Side-chain edits in a minibinder against a periplasmic heavy metal sensor

The target was a periplasmic heavy metal sensor from Ignavibacteria bacterium.

Target sequence: MKALLSFVVFLFAVNQINAQPWEMRENQRKKLEEFKKIKLIEVLDLSEEESTRFFALYNEHQKKVQNIQRERDKVIDQLERLTKDESSFQPKKFEELEARLNSLEQELFRNRLEFHSSIKNVLPPYKVAKYYVFEREFMREVNKLLMMRRGRPAPEE

Starting binder sequence: MTPEKRARYIEYAADLGLDLTGYSDAERDRVAKALHERFKRSKTKDPDERLDIALDVFLEFARARLRR

The two are predicted to dock like this:
């Protein structure tokens, strides 16, 4: 029970990395993605062969995540419109949108499990374990970036 | 640059996700100097523009280390 709950929270936290690009300019998001890939090579000590095989799987996984997040954003946009005025709220439309959100979350979960299973074929267990640690730590750093936009000052000079 | 400002820029870089583990003191100093010079030149206090500048610095150093 504790392991399952922690696993779900971990998956949700990584999904927030992809959900957060809506707060960044496109060029900033691309820079962050390049930075993340370089950090993965460095932290996992990936060989040239490991990098080629891992990033083929990683890029495919990230594309699916991005597509699912884009669909989720469309649903949230519809919910935003649906909640503009309580007097015009449509409960059946809400039920449809909520079901769509739940389906998208299930799809994200399956995609992550498939990705984790696939990287076991290209990385030794030690590096797979380090990847799990990296995902948590990188998500923490991304959250710090978002909090800095809310008011944490850079050094004055 | 004063040692206090250097330390603050190093802490700022760490807060933005730059992993300085394995950086020598010289490399950390260069990161801090790069951040300082870029922020000083830009004169911006806009957090979004400062983030963009910081990401440029982080990428430059990350790319340089990867070439080794």
């Amino acid at each position: 029970m504790k392991a399952l709950l922690s696993f779900v929270v971990f998956l949700f936290a990584v999904n927030q990395i992809n959900a957060q690009p809506w707060e960044m300019r496109e060029n900033q998001r691309k820079k962050l993605e390049e930075f993340k890939k370089i950090k993965l090579i460095e932290v996992l000590d990936l060989s040239e062969e490991e990098s080629t095989r891992f990033f083929a799987l990683y890029n495919e996984h990230q594309k699916k995540v991005q597509n699912i997040q884009r669909e989720r954003d469309k649903v949230i946009d519809q919910l935003e419109r649906l909640t503009k005025d309580e007097s015009s709220f449509q409960p059946k439309k809400f039920e449809e949108l909520e079901a769509r959100l739940n389906s998208l979350e299930q799809e994200l979960f399956r995609n992550r499990l498939e990705f984790h299973s696939s990287i076991k074929n290209v990385l030794p267990p030690y590096k797979v374990a380090k990847y799990y640690v990296f995902e948590r730590e990188f998500m923490r750093e991304v959250n710090k970036l978002l909090m800095m936009r809310r008011g944490r000052p850079a050094p004055e000079e | 640059m004063t040692p206090e400002k250097r330390a603050r820029y190093i802490e700022y870089a760490a807060d933005l996700g730059l992993d300085l583990t394995g950086y020598s003191d010289a490399e950390r100093d260069r990161v801090a100097k790069a951040l300082h010079e870029r922020f000083k030149r830009s004169k911006t206090k806009d957090p979004d523009e400062r983030l963009d500048i910081a990401l440029d610095v982080f990428l430059e150093f990350a790319r340089a280390r990867l070439r080794r």

All structures and binding effects described here were predicted by computation, not measured.

The first mutant was Y12M/L55M. Binder Tyr12 lay against target Met148, Ala154 and Pro155, and binder Leu55 against target Gln28 and Lys31. Carrying these edits, the binder was about unchanged in predicted binding relative to the template (the best design so far, here the starting one), which was kept. Met12 retained only Pro155, while Met55 additionally reached target Leu32. Both positions apparently tolerated a flexible nonpolar chain.

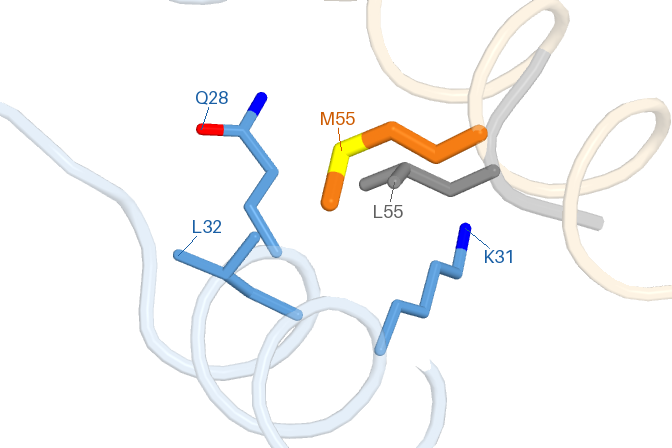
L55M beside target Gln28, Lys31 and Leu32, with the old side chain gray, the new one orange and target residues blue. Only one of the repeated predictions is pictured each time, with dashes for its possible hydrogen bonds; the text counts only contacts that most of the models share.

Y12D/A62F replaced the same tyrosine along with binder Ala62, which rested on target Phe35 and Ile38. The mutant was classified as reducing predicted affinity. It could not be placed reliably on the target. A phenyl ring may have crowded the space that a methyl group had filled, but the edits were not separated.

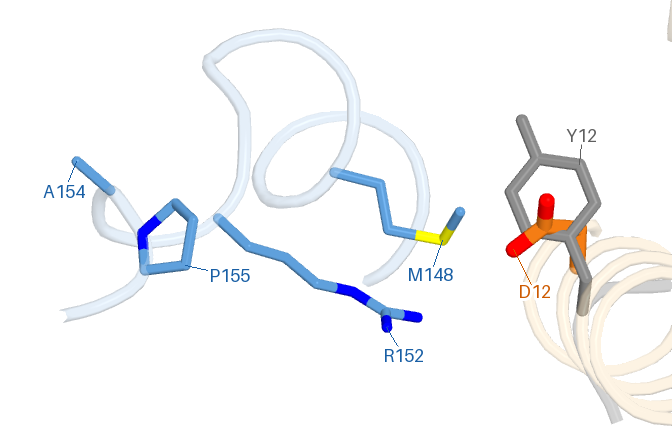
Y12D with target Met148, Arg152, Ala154 and Pro155.

L55M/L59E again changed binder Leu55, together with Leu59, which contacted target Lys31, Glu34 and Phe35. With these edits in place, the binder was predicted to underperform the template, and its position was uncertain. Since Met55 had been tolerated earlier, suspicion fell on Glu59, which exchanged a nonpolar surface for a negative charge near Glu34.

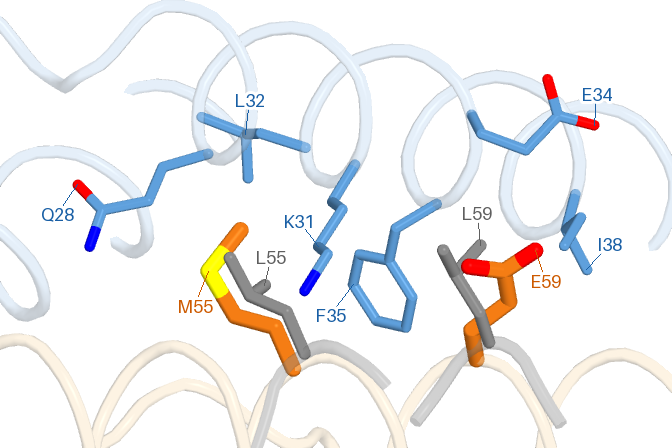
L59E and L55M with target Gln28, Lys31, Leu32, Glu34, Phe35 and Ile38.

L51H altered a binder leucine that only grazed target Gln28, Leu145 and Arg149. Carrying it, the binder was impaired in predicted binding, and no dependable arrangement emerged. The sparse original contacts did not explain this, though a polar ring may have fitted poorly between the proteins.

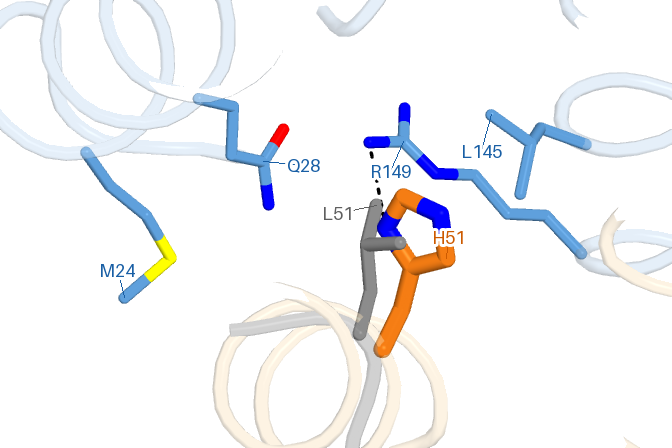
L51H with target Met24, Gln28, Leu145 and Arg149.

H36M/D52L changed binder His36, which touched target Glu157, and binder Asp52, which hydrogen-bonded to target Asn27, lay against Gln28 and formed a salt bridge with Lys31. The prediction classed this mutant as affinity-reducing. Its placement was unresolved, but leucine could supply neither of the aspartate's polar interactions, a plausible cause.

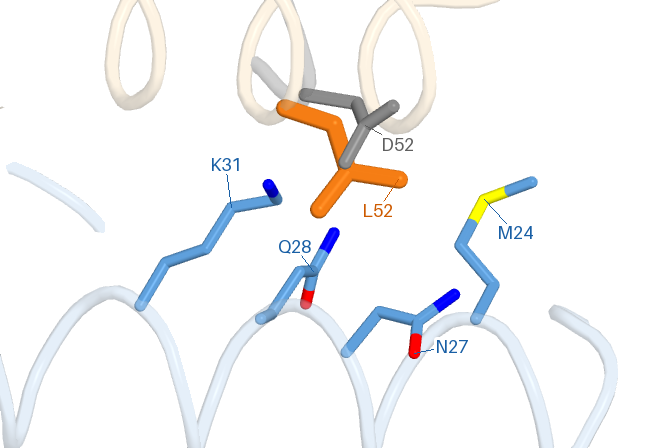
D52L with target Met24, Asn27, Gln28 and Lys31.

A14E put an acid at binder Ala14, which scarcely reached target Glu141. With it in place, the binder roughly matched the template in predicted binding and was not adopted. Glu14 found no lasting partner, suggesting an exposed position. A salt bridge between binder Lys5 and target Glu157 disappeared without evident cost.

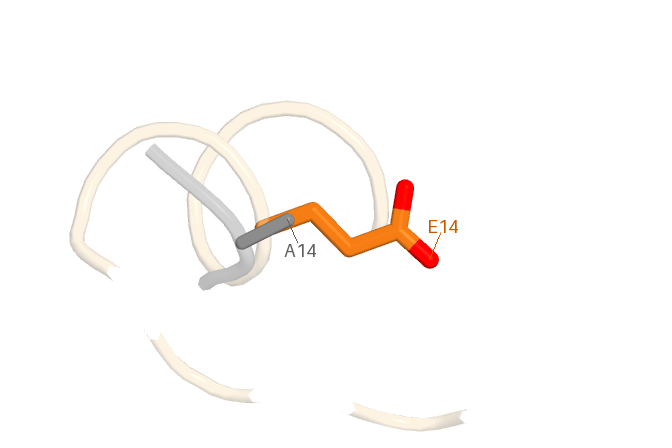
A14E, with no target residue near enough to draw.

D52K reversed the charge of binder Asp52, the partner of target Asn27 and Lys31. Carrying this single edit, the binder was severely impaired in predicted binding. No trustworthy complex was obtained. The loss of the salt bridge, compounded by repulsion from Lys31, was the likely reason.

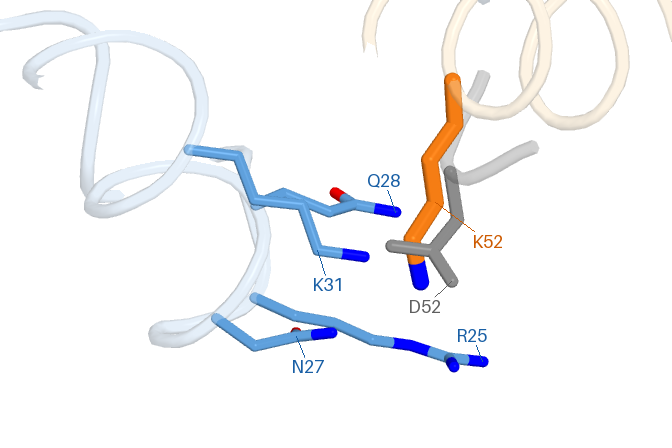
D52K superimposed on the template's pose, with target Arg25, Asn27, Gln28 and Lys31.

A14V returned to binder Ala14, at the fringe of target Glu141. The mutant was classified as about neutral for predicted affinity, and the template stood. Binder Asp48 lost its salt bridge to target Arg25, and valine, like glutamate, made no steady contact. Position 14 seemed to contribute little.

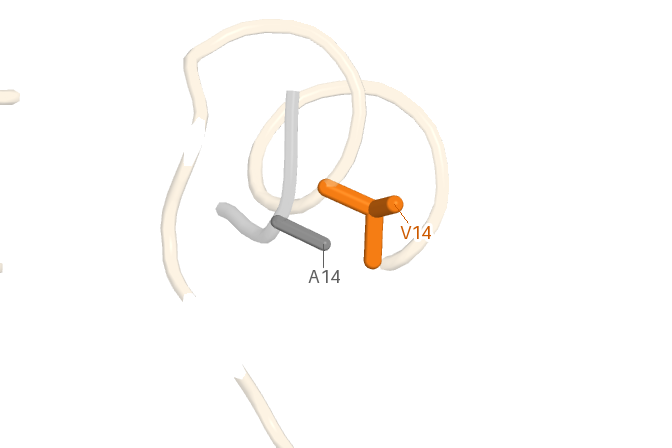
A14V, with no target residue within drawing range.

Y12E/L16F changed binder Tyr12, on target Met148, Ala154 and Pro155, and binder loop residue Leu16, on target Leu145 and Met148. With both in place, the binder was predicted to outperform the template and replaced it. Glu12 had no stable contact, and Phe16 touched Leu145. Binder Leu18 also reached Leu145, and binder Thr21 gained a backbone hydrogen bond with target Lys39, while the first helix lost contacts with target Pro155 and Glu157. Better seating of the loop may have outweighed those losses, though neither edit could be credited alone.

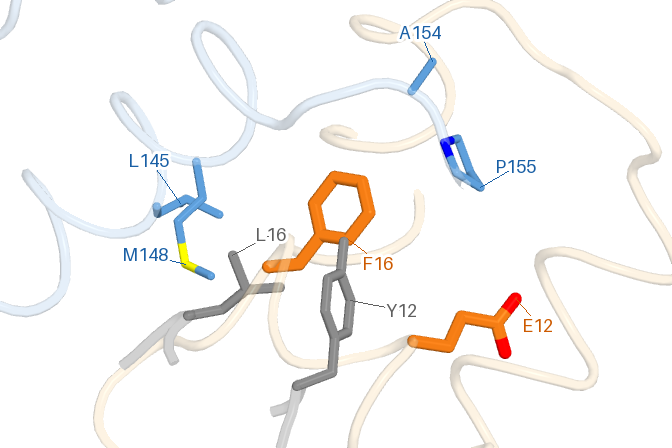
L16F and Y12E with target Leu145, Met148, Ala154 and Pro155.

T21D/L59Q replaced binder Thr21, newly bonded to target Lys39, and binder Leu59, on target Lys31, Glu34 and Phe35. Carrying the pair, the binder was greatly impaired in predicted binding. It shifted, Asp21 held no steady contact, and Gln59 merely brushed the leucine's partners and Ile38. Weakening two attachment points together probably accounted for the decline.

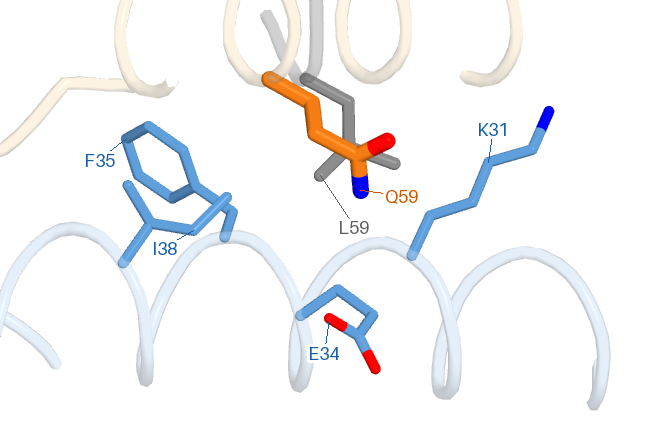
L59Q with target Lys31, Glu34, Phe35 and Ile38.

D15H/L59M changed binder Leu59 once more, along with Asp15, which formed a salt bridge with target Arg152. The computed classification was affinity-reducing. His15 met target Met148 instead, and Met59 kept Lys31 and Glu34 but lost Phe35. The recently gained contacts of binder Leu18 and Thr21 also vanished. Leucine's branched shape may have suited Phe35 best, although every substitution at 59 came with a second edit.

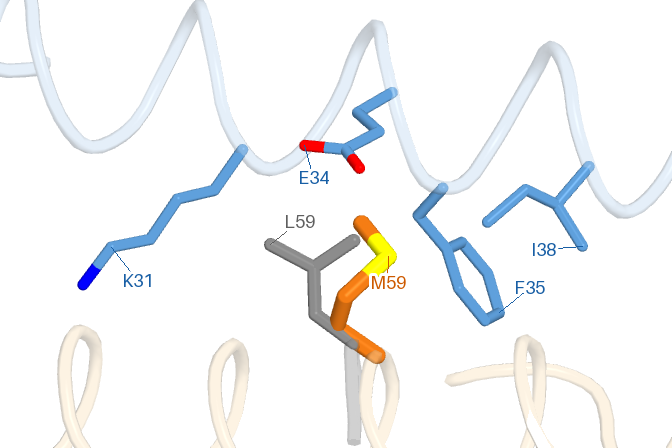
L59M with target Lys31, Glu34, Phe35 and Ile38.

L18A shortened a binder loop leucine that lay against target Leu32, Phe35 and Leu145. With it in place, the binder outperformed the template in predicted binding and became the new one. Ala18 made no steady contact, but the binder moved, bringing its Phe16 onto Leu32 and Phe35 and its Tyr9 onto target Met148. The Thr21 backbone bond and the salt bridge from binder Asp48 to target Arg25 were lost. Removing the leucine apparently let the aromatic ring occupy the hydrophobic patch.

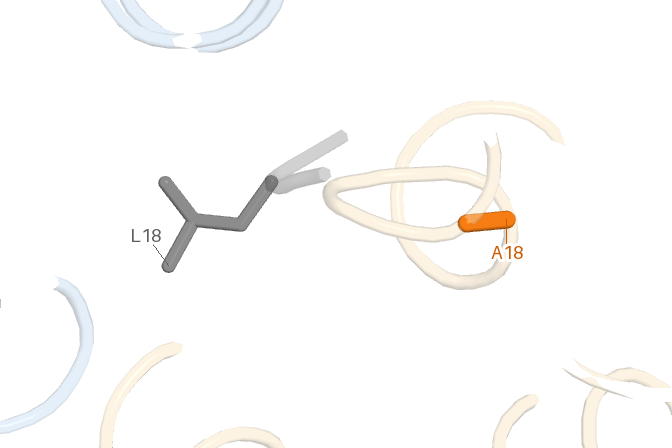
L18A, with the earlier binder superimposed on the mutant's pose and no target residue near enough to draw.

R8N/G17E changed binder Arg8, which by then had no steady partner, and binder Gly17, which lightly touched target Phe35, Lys39 and Glu141. The mutant was predicted to be strongly affinity-reducing. Neither new residue engaged the target, and the binder shifted, pulling Phe16 off Leu32 and Phe35 and Tyr9 off Met148. The loop may have needed glycine's small size or backbone freedom, although G17E was not tested alone.

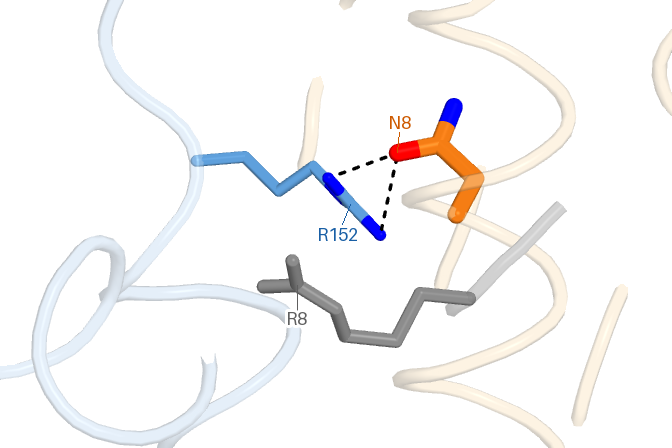
R8N with target Arg152, the earlier binder superimposed on the mutant's pose.

T21N/Y23M replaced two binder loop residues that hydrogen-bonded to target Lys39, with Thr21 also touching Glu42. Carrying these edits, the binder was much impaired in predicted binding. Asn21 still touched Lys39, but both hydrogen bonds were gone and Met23 had no lasting contact. The binder moved, and its Tyr9, Phe16 and Phe58 each lost a contact, suggesting that the hydroxyl groups had helped to position it.

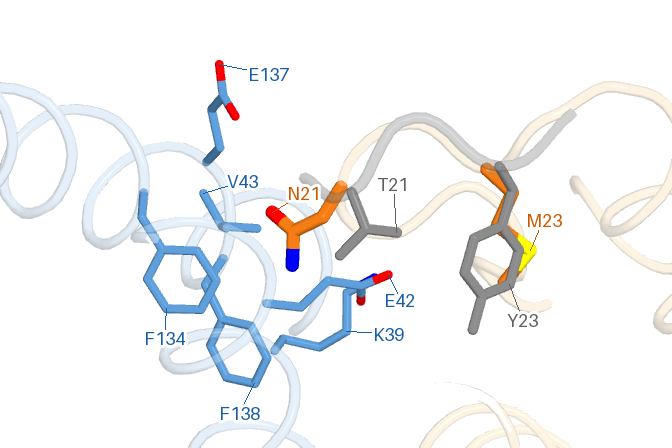
T21N and Y23M with target Lys39, Glu42, Val43, Phe134, Glu137 and Phe138.

Y9F/A13M changed two residues in the binder's first helix: Tyr9, which rested on target Met148, and Ala13, which only just reached it. With both in place, the binder was predicted to outperform the template and succeeded it. Phe9 and Met13 both pressed against Met148, and binder Leu20 gained contact with target Glu141. Fuller nonpolar coverage of the methionine was the likely benefit, with each edit's share unknown.

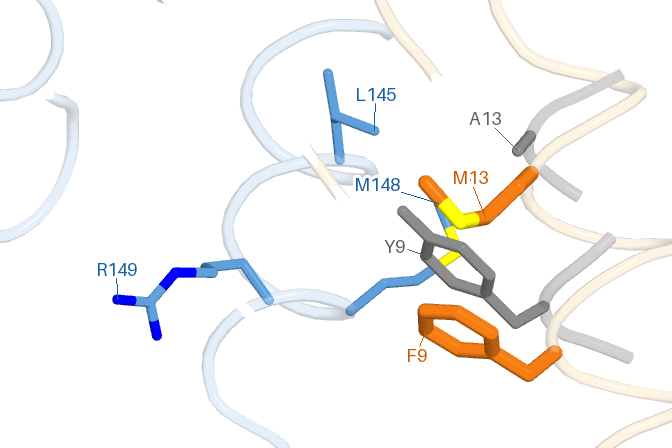
Y9F and A13M with target Leu145, Met148 and Arg149.

L20I/A62G altered binder Leu20, which lay across target Phe134, Glu137, Phe138 and Glu141, and binder Ala62, on target Phe35 and Ile38. The mutant was classified as sharply reducing predicted affinity. Ile20 kept only Phe138 and picked up Lys39, while Gly62 just skimmed Ile38. Binder Phe16 lost target Leu32, and binder Gly17 lost its backbone hydrogen bond with Glu141. New contacts from the first helix evidently did not compensate. Altered branching at 20 and a missing methyl group at 62 could each have loosened the fit.

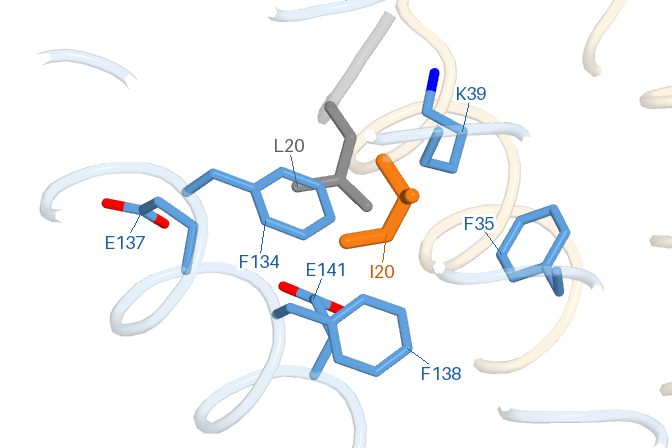
L20I with target Phe35, Lys39, Phe134, Glu137, Phe138 and Glu141.

The best design overall carried Y9F/Y12E/A13M/L16F/L18A. Its interface was modelled with confidence, and it was predicted to bind far better than the starting binder.

Final binder sequence: MTPEKRARFIEEMADFGADLTGYSDAERDRVAKALHERFKRSKTKDPDERLDIALDVFLEFARARLRR

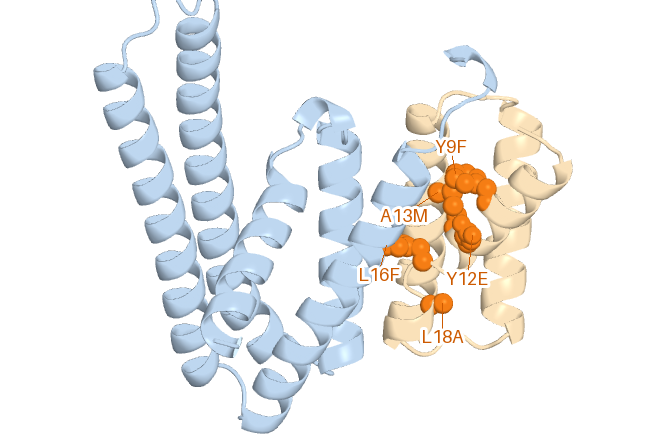
The final complex, with the target pale blue, the binder pale orange and side chains that differ from the start as orange spheres.

The predictions favored a closely fitted nonpolar core. Binder Phe16 covered target Leu32, Phe35 and Leu145, with a small residue at binder position 18 apparently leaving it room. Binder Phe9 and Met13 covered target Met148, and binder Leu20 met target Phe134 and Phe138. On the binder's third helix, leucines at 51, 55 and 59, Phe58 and a compact Ala62 completed the core, with methionine tolerated at 55.

Around that core, the predictions favored complementary polar groups: binder Asp52 for target Asn27 and Lys31, hydroxyl-bearing Thr21 and Tyr23 for target Lys39, and Gly17 for a backbone bond to target Glu141. Binder Asp48, Asp56, Arg63 and Arg65 also formed salt bridges but were never varied. Position 14 and the contacts with target Pro155 and Glu157 appeared to matter little. The clearest things to avoid were a positive charge at 52 and histidine at 51. Evidence from paired edits also weighed against replacing Gly17, Leu20 or Leu59, removing the loop hydroxyls, and making Ala62 either much larger or smaller.